# Reading a Helical Surface: Binder Design Against an *Aspergillus* RNase III

The surface in question is mostly helical. One long stretch of it offers greasy side chains alongside glutamines and threonines, arginines sit toward one end, and a patch with aromatic residues lies near the other. A small helical binder lies across it. The target is a putative RNase III from *Aspergillus*, possibly one domain of it; enzymes of this family cut double-stranded RNA.

Target sequence: MTSPYIDLTQEIGNILGYQFRDSARLEDAFRAAGVNDRDGNKRLALVGITALQLFLQTEGQARRASREQINKVVSHLASNINLAERGFELGLDEFIENNPCQGDTISNKVMAATMEAIIGAVFLESHWDRDTLGLIVNSMGLSWPDE

Starting binder, 94 residues: SSDEFAEFSAEEMDKIFNELNSIAPDYEDVDALKKLKEVYSKLLDLEEALKEGEKKPVEKELAKLQKEIDEAKNPELREKLQKLYDKVKEKILN

A model of the two together, with the target as the first chain:
């Protein structure tokens, strides 16, 4: 019998309803800080959180939300606590390669960074495409609340 | 009106957001994305000032917007944002 292996692009693609093209970048998104002895997923996470926040601002403006409402919604949806809750609900913790010194527990901070890094990976491989960003934001449960 | 400005500013920022891939094609240019986010934040502040209807707060927010644009490191993004600023200023004055 051949040894099984996990096709991360297939697994995460099925979870999010998105066909990943850059498997190496997606693998990097699932490496917590300290695993690859450089930045880990930190640069991808920075791209992702920035793209998410900008996207949500544009969604609020398009809905004519007040400045205060935009601040509140963006702060909530992009918070580590909310990102972590959505990431655990998606079952992403089983794919995260955590720092061995941290043990097996996936912290909210690690999950939030992973969620951000996945968004960053999608945004980069789609060449900064807003429609693709909107698709992944929706699949992650991060869309502007229309109620 | 402030509603007309909100629609105008959203449309102009959407144009720049959709052109972002031609401005910042590299992973390392996350600063362009951050700048666009900060400029969008300043446009939201300007919209709030327009709702208040006082001339000084609008002028103050315009100055802050120009400063944010001047600080953009990517010259192509800075040029597009300066064109946005010129349109915004014209819209407010007319």

Every structure and every outcome described here comes from computation, not from a measurement at the bench.

The covered surface includes the target's Leu46, Val47, Thr50, Ala51, Gln53, Leu54, Gln57, Thr58 and Gln61 on helices, with Arg64, Arg67 and Ile70 nearby. Phe123, Leu124, His127, Trp128 and Arg130 make up the aromatic side. In the starting model, the binder's second helix does much of the work: Val30 and Leu33 lie over the greasy stretch, Tyr40 and Ser41 meet the glutamines, and Leu44 and Asp45 reach Arg67. The first helix adds Asp14, Phe17 and Leu20.

Each round tests substitutions on the parent sequence, meaning the best design so far. A variant replaces the parent only if it is predicted to be better.

## Round 1: K37Y + E47R

Q: Binder Lys37 hydrogen-bonds to the target's Gln53 and rests on Leu54, while Glu47 only grazes Gln61. What happens when the first becomes an aromatic ring and the second flips its charge?

A: The predicted effect is strongly negative, and the parent sequence stays. Arg47 gains hydrogen bonds to target Gln61 and to the backbone of Ala65, but Tyr37 merely brushes Leu54, and the whole pose changes. Losing lysine's hydrogen bond to Gln53 may be part of the cost.

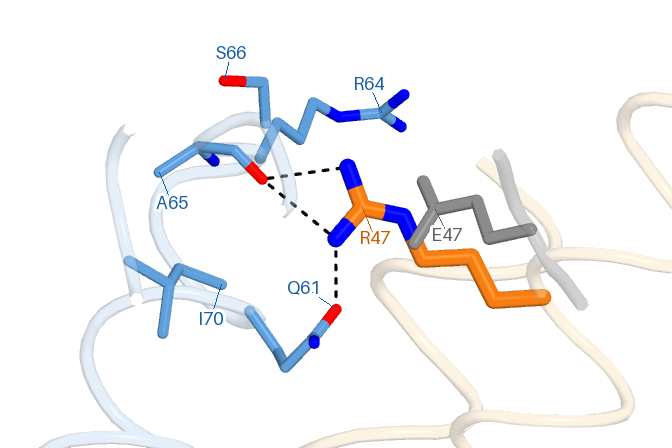
Binder E47R near target Gln61, Arg64, Ala65, Ser66 and Ile70, with the old side chain gray, the new one orange and the target's residues blue. In every panel, a dashed line is a polar contact in that particular model; the discussion ignores those that don't recur across predictions.

## Round 2: F17L + K37A + L44F

Q: Phe17 sits against the target's Leu54, Phe123 and Arg130. Lys37 holds Gln53, and Leu44 covers Gln61, Arg67 and Ile70. Can two side chains shrink while the third becomes a ring?

A: The model says no, by a wide margin: the predicted effect is strongly negative, and the parent is kept. Phe44 holds its old neighbors and adds target Ser66, but Leu17 and Ala37 make only glancing contacts. Binder Lys34 also loses Thr50. The smaller side chains at 17 and 37 probably leave less surface in contact.

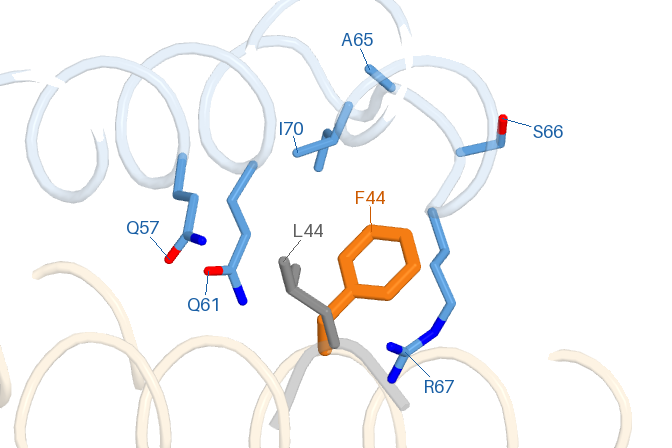
Binder L44F beside target Gln57, Gln61, Ala65, Ser66, Arg67 and Ile70.

## Round 3: D3P + D14E + F17H

Q: Asp3 just grazes the target's Arg64, Asp14 forms a salt bridge with Arg130, and Phe17 rests on Leu54, Phe123 and Arg130. Does a longer acid at 14 still find its partner, with proline at 3 and histidine at 17?

A: It does not, and the predicted effect is strongly negative, so the parent sequence remains. Pro3 and Glu14 have no lasting contact with the target. His17 lies against Thr58, Trp128 and Arg130 and hydrogen-bonds to Arg130. The lost charge pairing at 14 is one plausible reason.

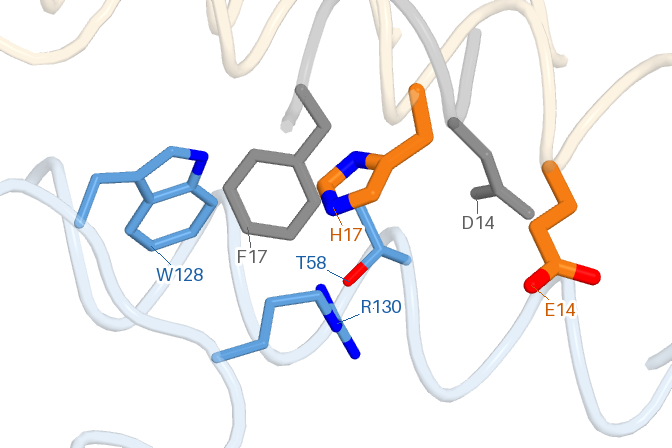
Binder F17H and D14E near target Thr58, Trp128 and Arg130, with the old binder laid onto the new pose.

## Round 4: A10L + K34L + D45W

Q: Ala10 lightly touches the target's Gln61, Lys34 lies along Thr50, and Asp45 forms a salt bridge with Arg67. What do three larger or greasier side chains do here?

A: Again the predicted effect is strongly negative, and nothing is carried forward. Leu10 reaches target Ala62, Leu34 still covers Thr50, and Trp45 lies against Arg67. Contact is therefore retained at all three positions, but Trp45 has no charge to pair with Arg67, which may matter.

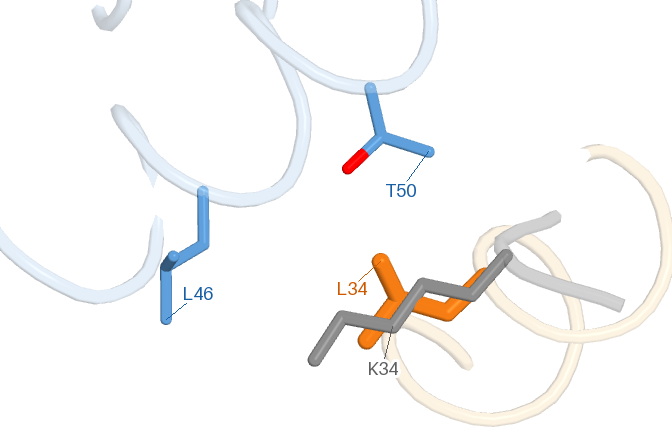
Binder K34L near target Leu46 and Thr50.

## Round 5: D3F + S41Y

Q: Asp3 has only a slight contact with the target's Arg64, whereas Ser41 hydrogen-bonds to Gln57. Is there room for an aromatic ring at each position?

A: The prediction is strongly negative, and the parent stands. The model finds no arrangement it can trust, so the new contacts cannot be described. One inference is that tyrosine is too bulky where a small serine sat close to the target.

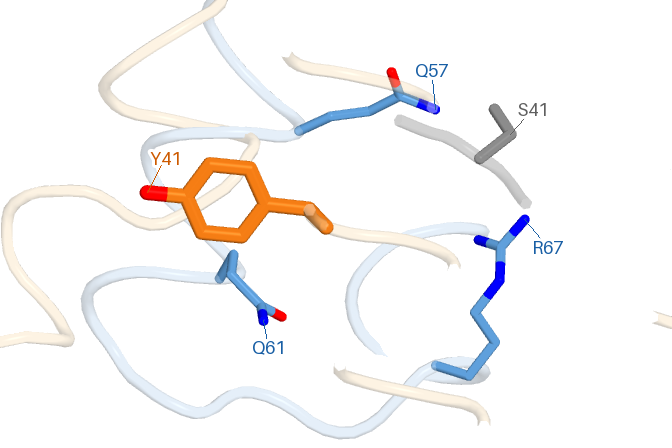
Binder S41Y laid onto the earlier design's pose, with target Gln57, Gln61 and Arg67.

## Round 6: V30L + A32S

Q: Val30 rests on the target's Leu46 and Val47, and Ala32 has no lasting contact. Does one more carbon at 30, paired with a small polar residue at 32, change anything?

A: Yes, the predicted effect is positive, and this variant becomes the parent sequence. Leu30 touches the same two target residues, and Ser32 still touches none. The pose shifts, however: binder Asp14 trades Arg130 for a salt bridge with Arg64 and a hydrogen bond to Gln61, and Phe17 moves from Leu54 to Gln61. Leucine's larger greasy surface may suit Leu46 and Val47, though the pair was tested together.

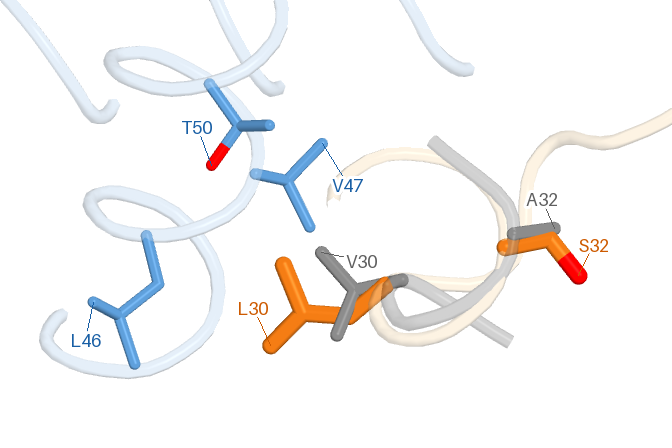
Binder V30L and A32S near target Leu46, Val47 and Thr50.

## Round 7: K37S + Y40N + E48Y

Q: In the new parent, Lys37 lies against the target's Thr50, Gln53 and Leu54 and hydrogen-bonds to Gln53. Tyr40 spans Leu54, Gln57, Thr58 and Gln61, and Glu48 rests on Arg67. Can the first two be cut down while a ring goes in at 48?

A: The predicted effect is strongly negative, leaving the parent in place. No reliable pose emerges, so the new contacts are unknown. Serine and asparagine are much smaller than lysine and tyrosine, and probably cannot cover the same surface.

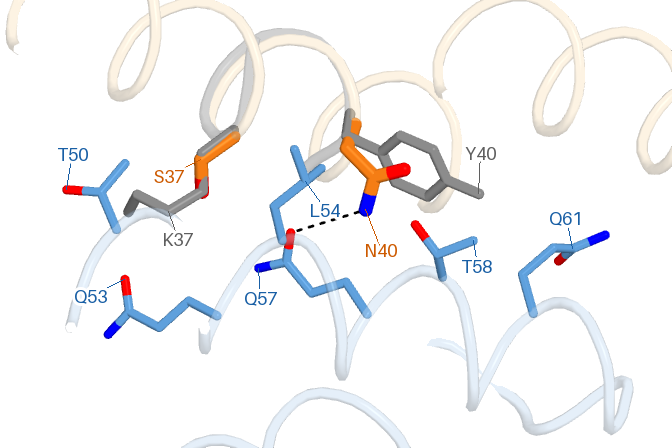
Binder Y40N and K37S near target Thr50, Gln53, Leu54, Gln57, Thr58 and Gln61.

## Round 8: L33V + K37Y

Q: Leu33 meets the target's Val47, Thr50, Ala51, Phe123 and Trp128, and Lys37 holds Gln53. What follows from trimming the leucine slightly and placing tyrosine at 37?

A: A strongly negative effect is predicted, and the parent sequence survives. The modelled interface is too uncertain to read. Valine offers less greasy surface than leucine, which may count at so crowded a spot, but the change at 37 could be equally responsible.

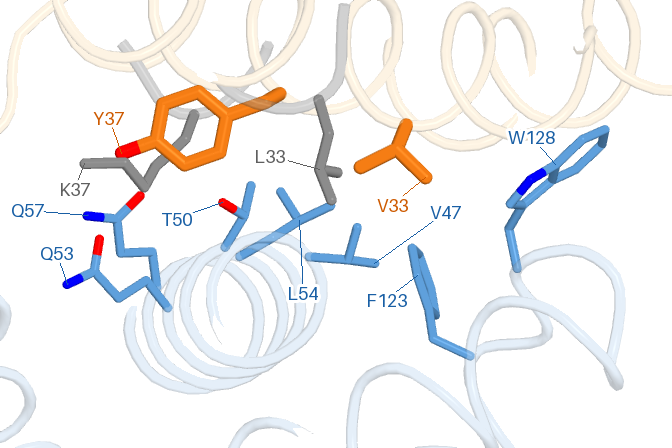
Binder L33V and K37Y near target Val47, Thr50, Gln53, Leu54, Gln57, Phe123 and Trp128.

## Round 9: K37Y + L44Y

Q: Lys37 again starts with its hydrogen bond to the target's Gln53, and Leu44 covers Gln57, Gln61, Arg67 and Ile70. Could two tyrosines use both greasy and polar contacts?

A: They do make both, yet the predicted effect is strongly negative and the parent stays. Tyr37 lies on target Gln53, Leu54 and Gln57. Tyr44 touches Gln61, Ser66, Arg67 and Ile70 and hydrogen-bonds to the backbone of Ala65 and Arg67. Elsewhere, binder Asp14 loses its hydrogen bond to Gln61, and Glu28 leaves Phe123 and His127. The contacts at 37 and 44 alone do not explain the size of the drop.

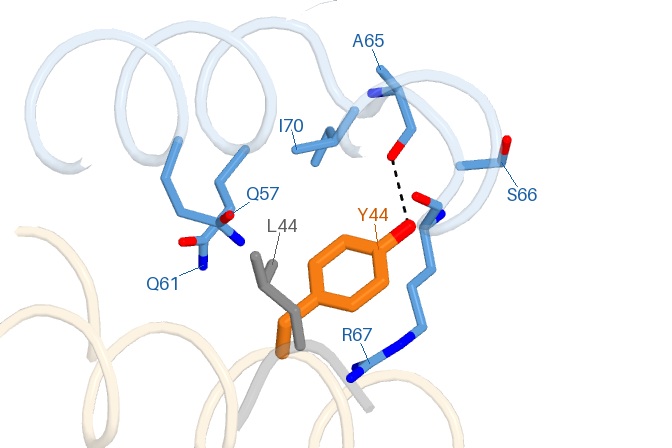
Binder L44Y near target Gln57, Gln61, Ala65, Ser66, Arg67 and Ile70.

## Round 10: F17Y + L44N

Q: Phe17 rests on the target's Gln61, and Leu44 covers Gln57, Gln61, Arg67 and Ile70. Does the interface tolerate a hydroxyl on the ring at 17 and a polar side chain at 44?

A: Not according to the model, which gives a strongly negative effect; the parent is unchanged. Tyr17 keeps target Gln61, but Asn44 retains only Arg67. Binder Leu33 also loses Thr50 and Ala51. Asparagine is shorter and more polar than leucine, a likely poor match for Ile70.

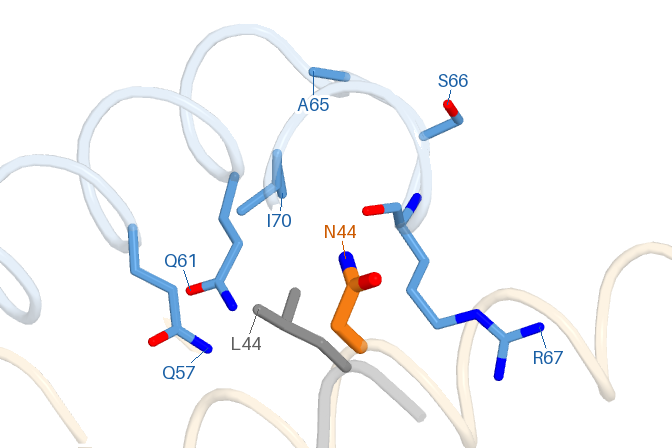
Binder L44N near target Gln57, Gln61, Ala65, Ser66, Arg67 and Ile70.

## Round 11: F17S + L33S

Q: Phe17 touches the target's Gln61, while Leu33 is surrounded by Val47, Thr50, Ala51, Phe123 and Trp128. What if both become serine?

A: The predicted effect is strongly negative, so the parent holds. The model gives no dependable placement for either serine. Replacing two large greasy side chains with small polar ones probably removes much of the water-shedding contact.

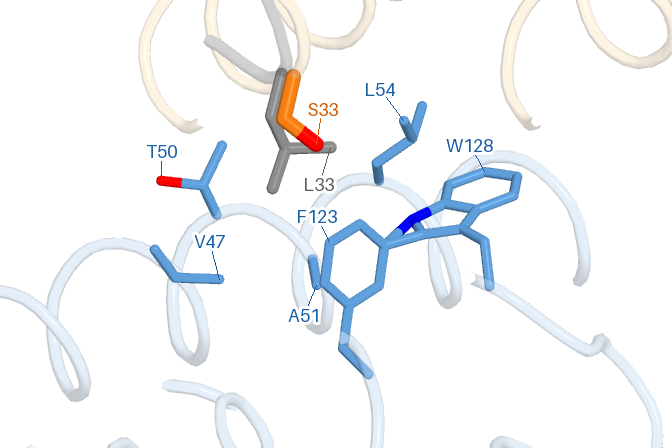
Binder L33S laid onto the earlier design's pose, with target Val47, Thr50, Ala51, Leu54, Phe123 and Trp128.

## Round 12: D14M + N21E + L44F

Q: Asp14 pairs with the target's Arg64 and hydrogen-bonds to Gln61, Asn21 skims Thr58, and Leu44 covers Gln57, Gln61, Arg67 and Ile70. Can a greasy residue, an acid and a ring take over?

A: The outcome is another strongly negative prediction, with the parent retained. Met14 lies against target Arg130, Glu21 against His127, and Phe44 keeps all its neighbors but Gln57. The pose moves, and binder Phe17, Pro25 and Glu28 lose contacts with Gln61, Trp128 and Phe123 respectively. Methionine's lack of charge, which rules out the salt bridge, is a reasonable suspect.

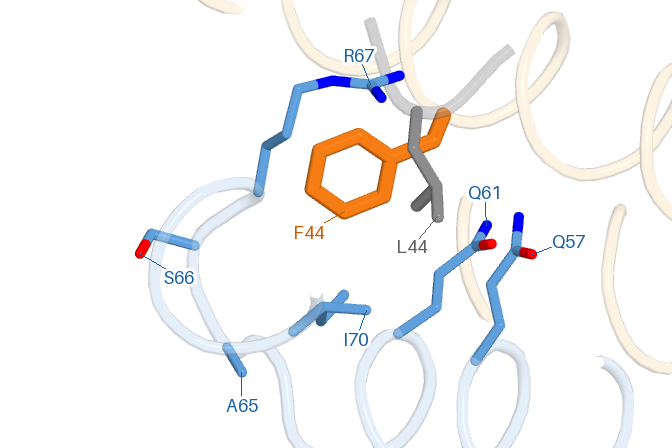
Binder L44F near target Gln57, Gln61, Ala65, Ser66, Arg67 and Ile70.

## Round 13: F17Y + S41E + L44N

Q: Phe17 and Leu44 begin with the contacts seen in Round 10. Ser41 hydrogen-bonds to the target's Gln57, and its backbone bonds to Arg67. Does adding an acid at 41 help the tyrosine and asparagine?

A: The predicted effect is still strongly negative against the parent, which stays. Glu41 forms a salt bridge with target Arg67, and Asn44 hydrogen-bonds to that residue's backbone. Tyr17 keeps Gln61, but binder Leu33 again loses Thr50 and Ala51. New polar contacts at Arg67 apparently do not make up for the lost greasy contact.

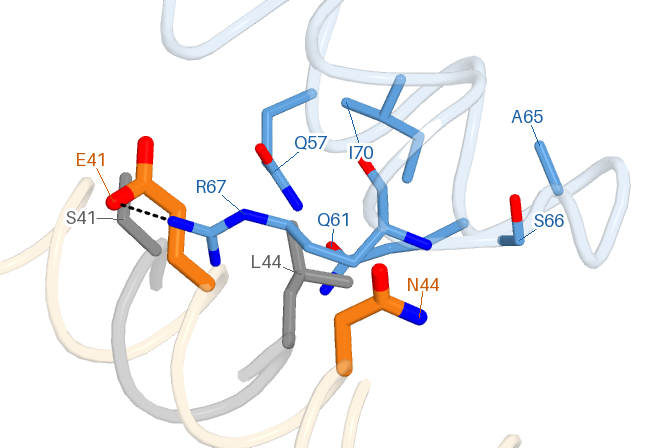
Binder L44N and S41E near target Gln57, Gln61, Ala65, Ser66, Arg67 and Ile70.

## Round 14: D14S + L36F + L44V

Q: Asp14 holds the target's Arg64 and Gln61, Leu36 scarcely meets Leu54, and Leu44 covers Gln57, Gln61, Arg67 and Ile70. How does the site take a lost charge, an added ring and a slightly smaller greasy residue?

A: Poorly, in the model: the effect is strongly negative, and the parent sequence continues. No trustworthy pose is available to show the new contacts. Serine cannot form the salt bridge with Arg64, though any of the three substitutions may contribute.

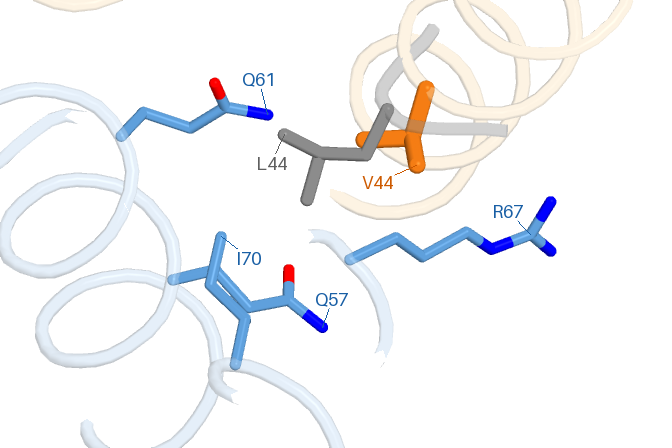
Binder L44V near target Gln57, Gln61, Arg67 and Ile70.

## Round 15: P25S + K34F + Y40Q

Q: Pro25 rests on the target's Trp128, Lys34 on Thr50, and Tyr40 across Leu54, Gln57, Thr58 and Gln61. Can serine, phenylalanine and glutamine stand in?

A: The prediction is strongly negative, and the parent is not replaced. The modelled complex is too unsure to give new contacts. Glutamine lacks tyrosine's broad aromatic ring, so it probably covers less of the target around Leu54 and Thr58.

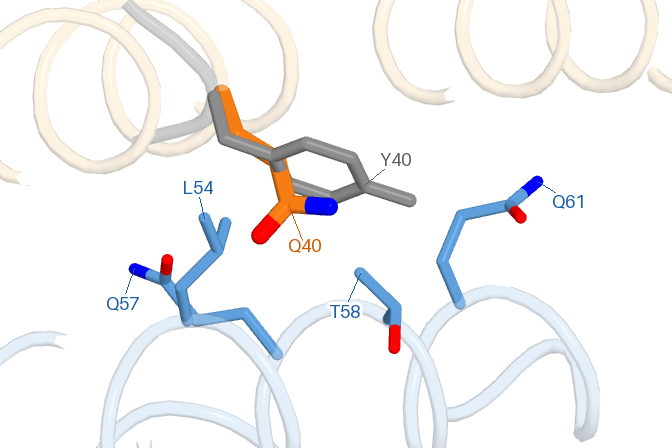
Binder Y40Q laid onto the earlier design's pose, with target Leu54, Gln57, Thr58 and Gln61.

## Round 16: P25L + L44Q + D45N

Q: Pro25 sits on the target's Trp128, Leu44 covers Gln57, Gln61, Arg67 and Ile70, and Asp45 forms a salt bridge with Arg67. What if 25 turns greasier in shape while 44 and 45 become neutral amides?

A: A strongly negative effect is computed, and the parent keeps its place. The new side chains have no confidently modelled positions. Asparagine is close to aspartate in size but carries no charge, so the attraction to Arg67 is probably weakened.

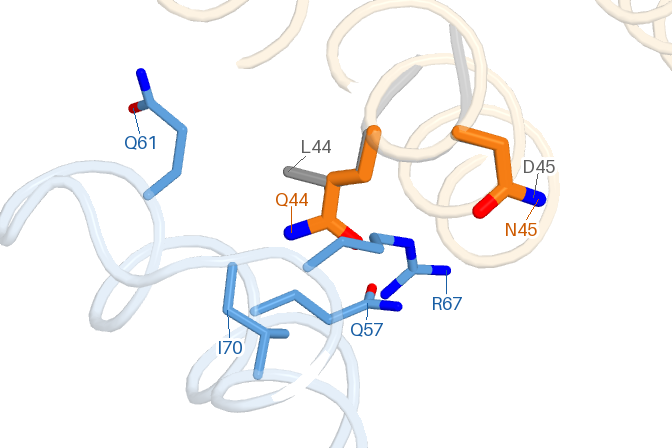
Binder L44Q and D45N laid onto the earlier design's pose, with target Gln57, Gln61, Arg67 and Ile70.

## Round 17: E4K + E7N + A24I

Q: Glu4 and Glu7 have no lasting contact with the target, and Ala24 rests on Trp128. What comes of removing two negative charges and enlarging the alanine?

A: The predicted effect is positive, and the variant becomes the parent sequence. Lys4 and Asn7 remain free of the target, while Ile24 keeps Trp128 and adds Leu54. Isoleucine's larger greasy side chain plausibly accounts for some of the gain, but the changes at 4 and 7 were never separated from it.

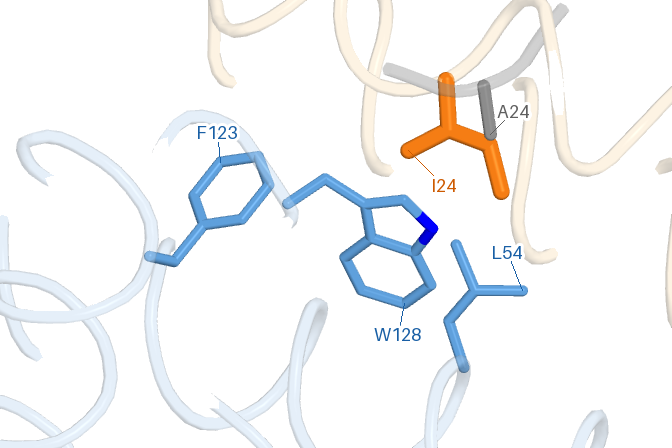
Binder A24I near target Leu54, Phe123 and Trp128.

## The final design, and what this target wants

The last parent sequence is the overall best. It carries V30L, A32S, E4K, E7N and A24I, and its predicted effect relative to the starting binder is strongly positive.

Final binder: SSDKFANFSAEEMDKIFNELNSIIPDYEDLDSLKKLKEVYSKLLDLEEALKEGEKKPVEKELAKLQKEIDEAKNPELREKLQKLYDKVKEKILN

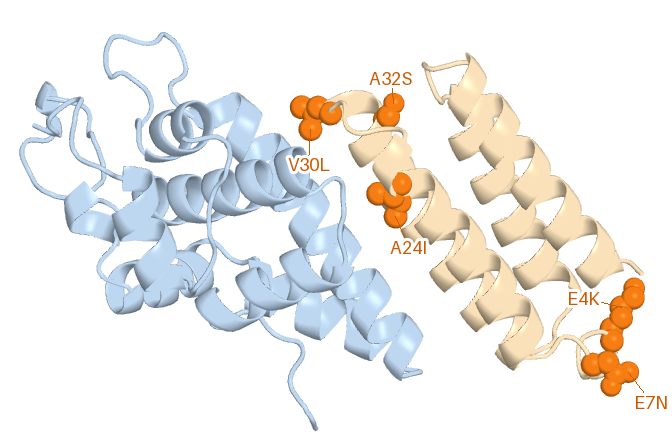
The whole final complex, with the target pale blue, the binder pale orange and the side chains that differ from the start shown as orange spheres.

The predictions favor a greasy core on the binder's second helix. Leu30 covers the target's Leu46 and Val47, Leu33 meets Thr50, Ala51 and Phe123, and Leu44 reaches Gln57, Gln61, Arg67 and Ile70. Position 44 looks especially demanding: larger rings, a smaller valine and polar amides all appear in strongly negative variants. At 33, valine and serine do too. On the first helix, Ile24 adds greasy contact with Leu54 and Trp128, beside Pro25.

Between these lie positions with mixed chemistry. Lys37 hydrogen-bonds to target Gln53, and tyrosine, alanine and serine all fare badly there. Tyr40 is best left as a broad ring, and Ser41 as a small polar residue near Gln57. Acids suit the arginines: Asp14 pairs with Arg64 and Asp45 with Arg67. Phe17 is also worth keeping, since none of its replacements is predicted to help.

What to avoid, then, is shrinking or polarizing the greasy contacts, removing the acids that face arginines, and judging a substitution by its new contacts alone. Several variants gain hydrogen bonds and are still predicted to be much worse. All of this advice carries one doubt: substitutions were always tested in groups, so no single position has been proven responsible, and whether any of these designs really binds is unknown.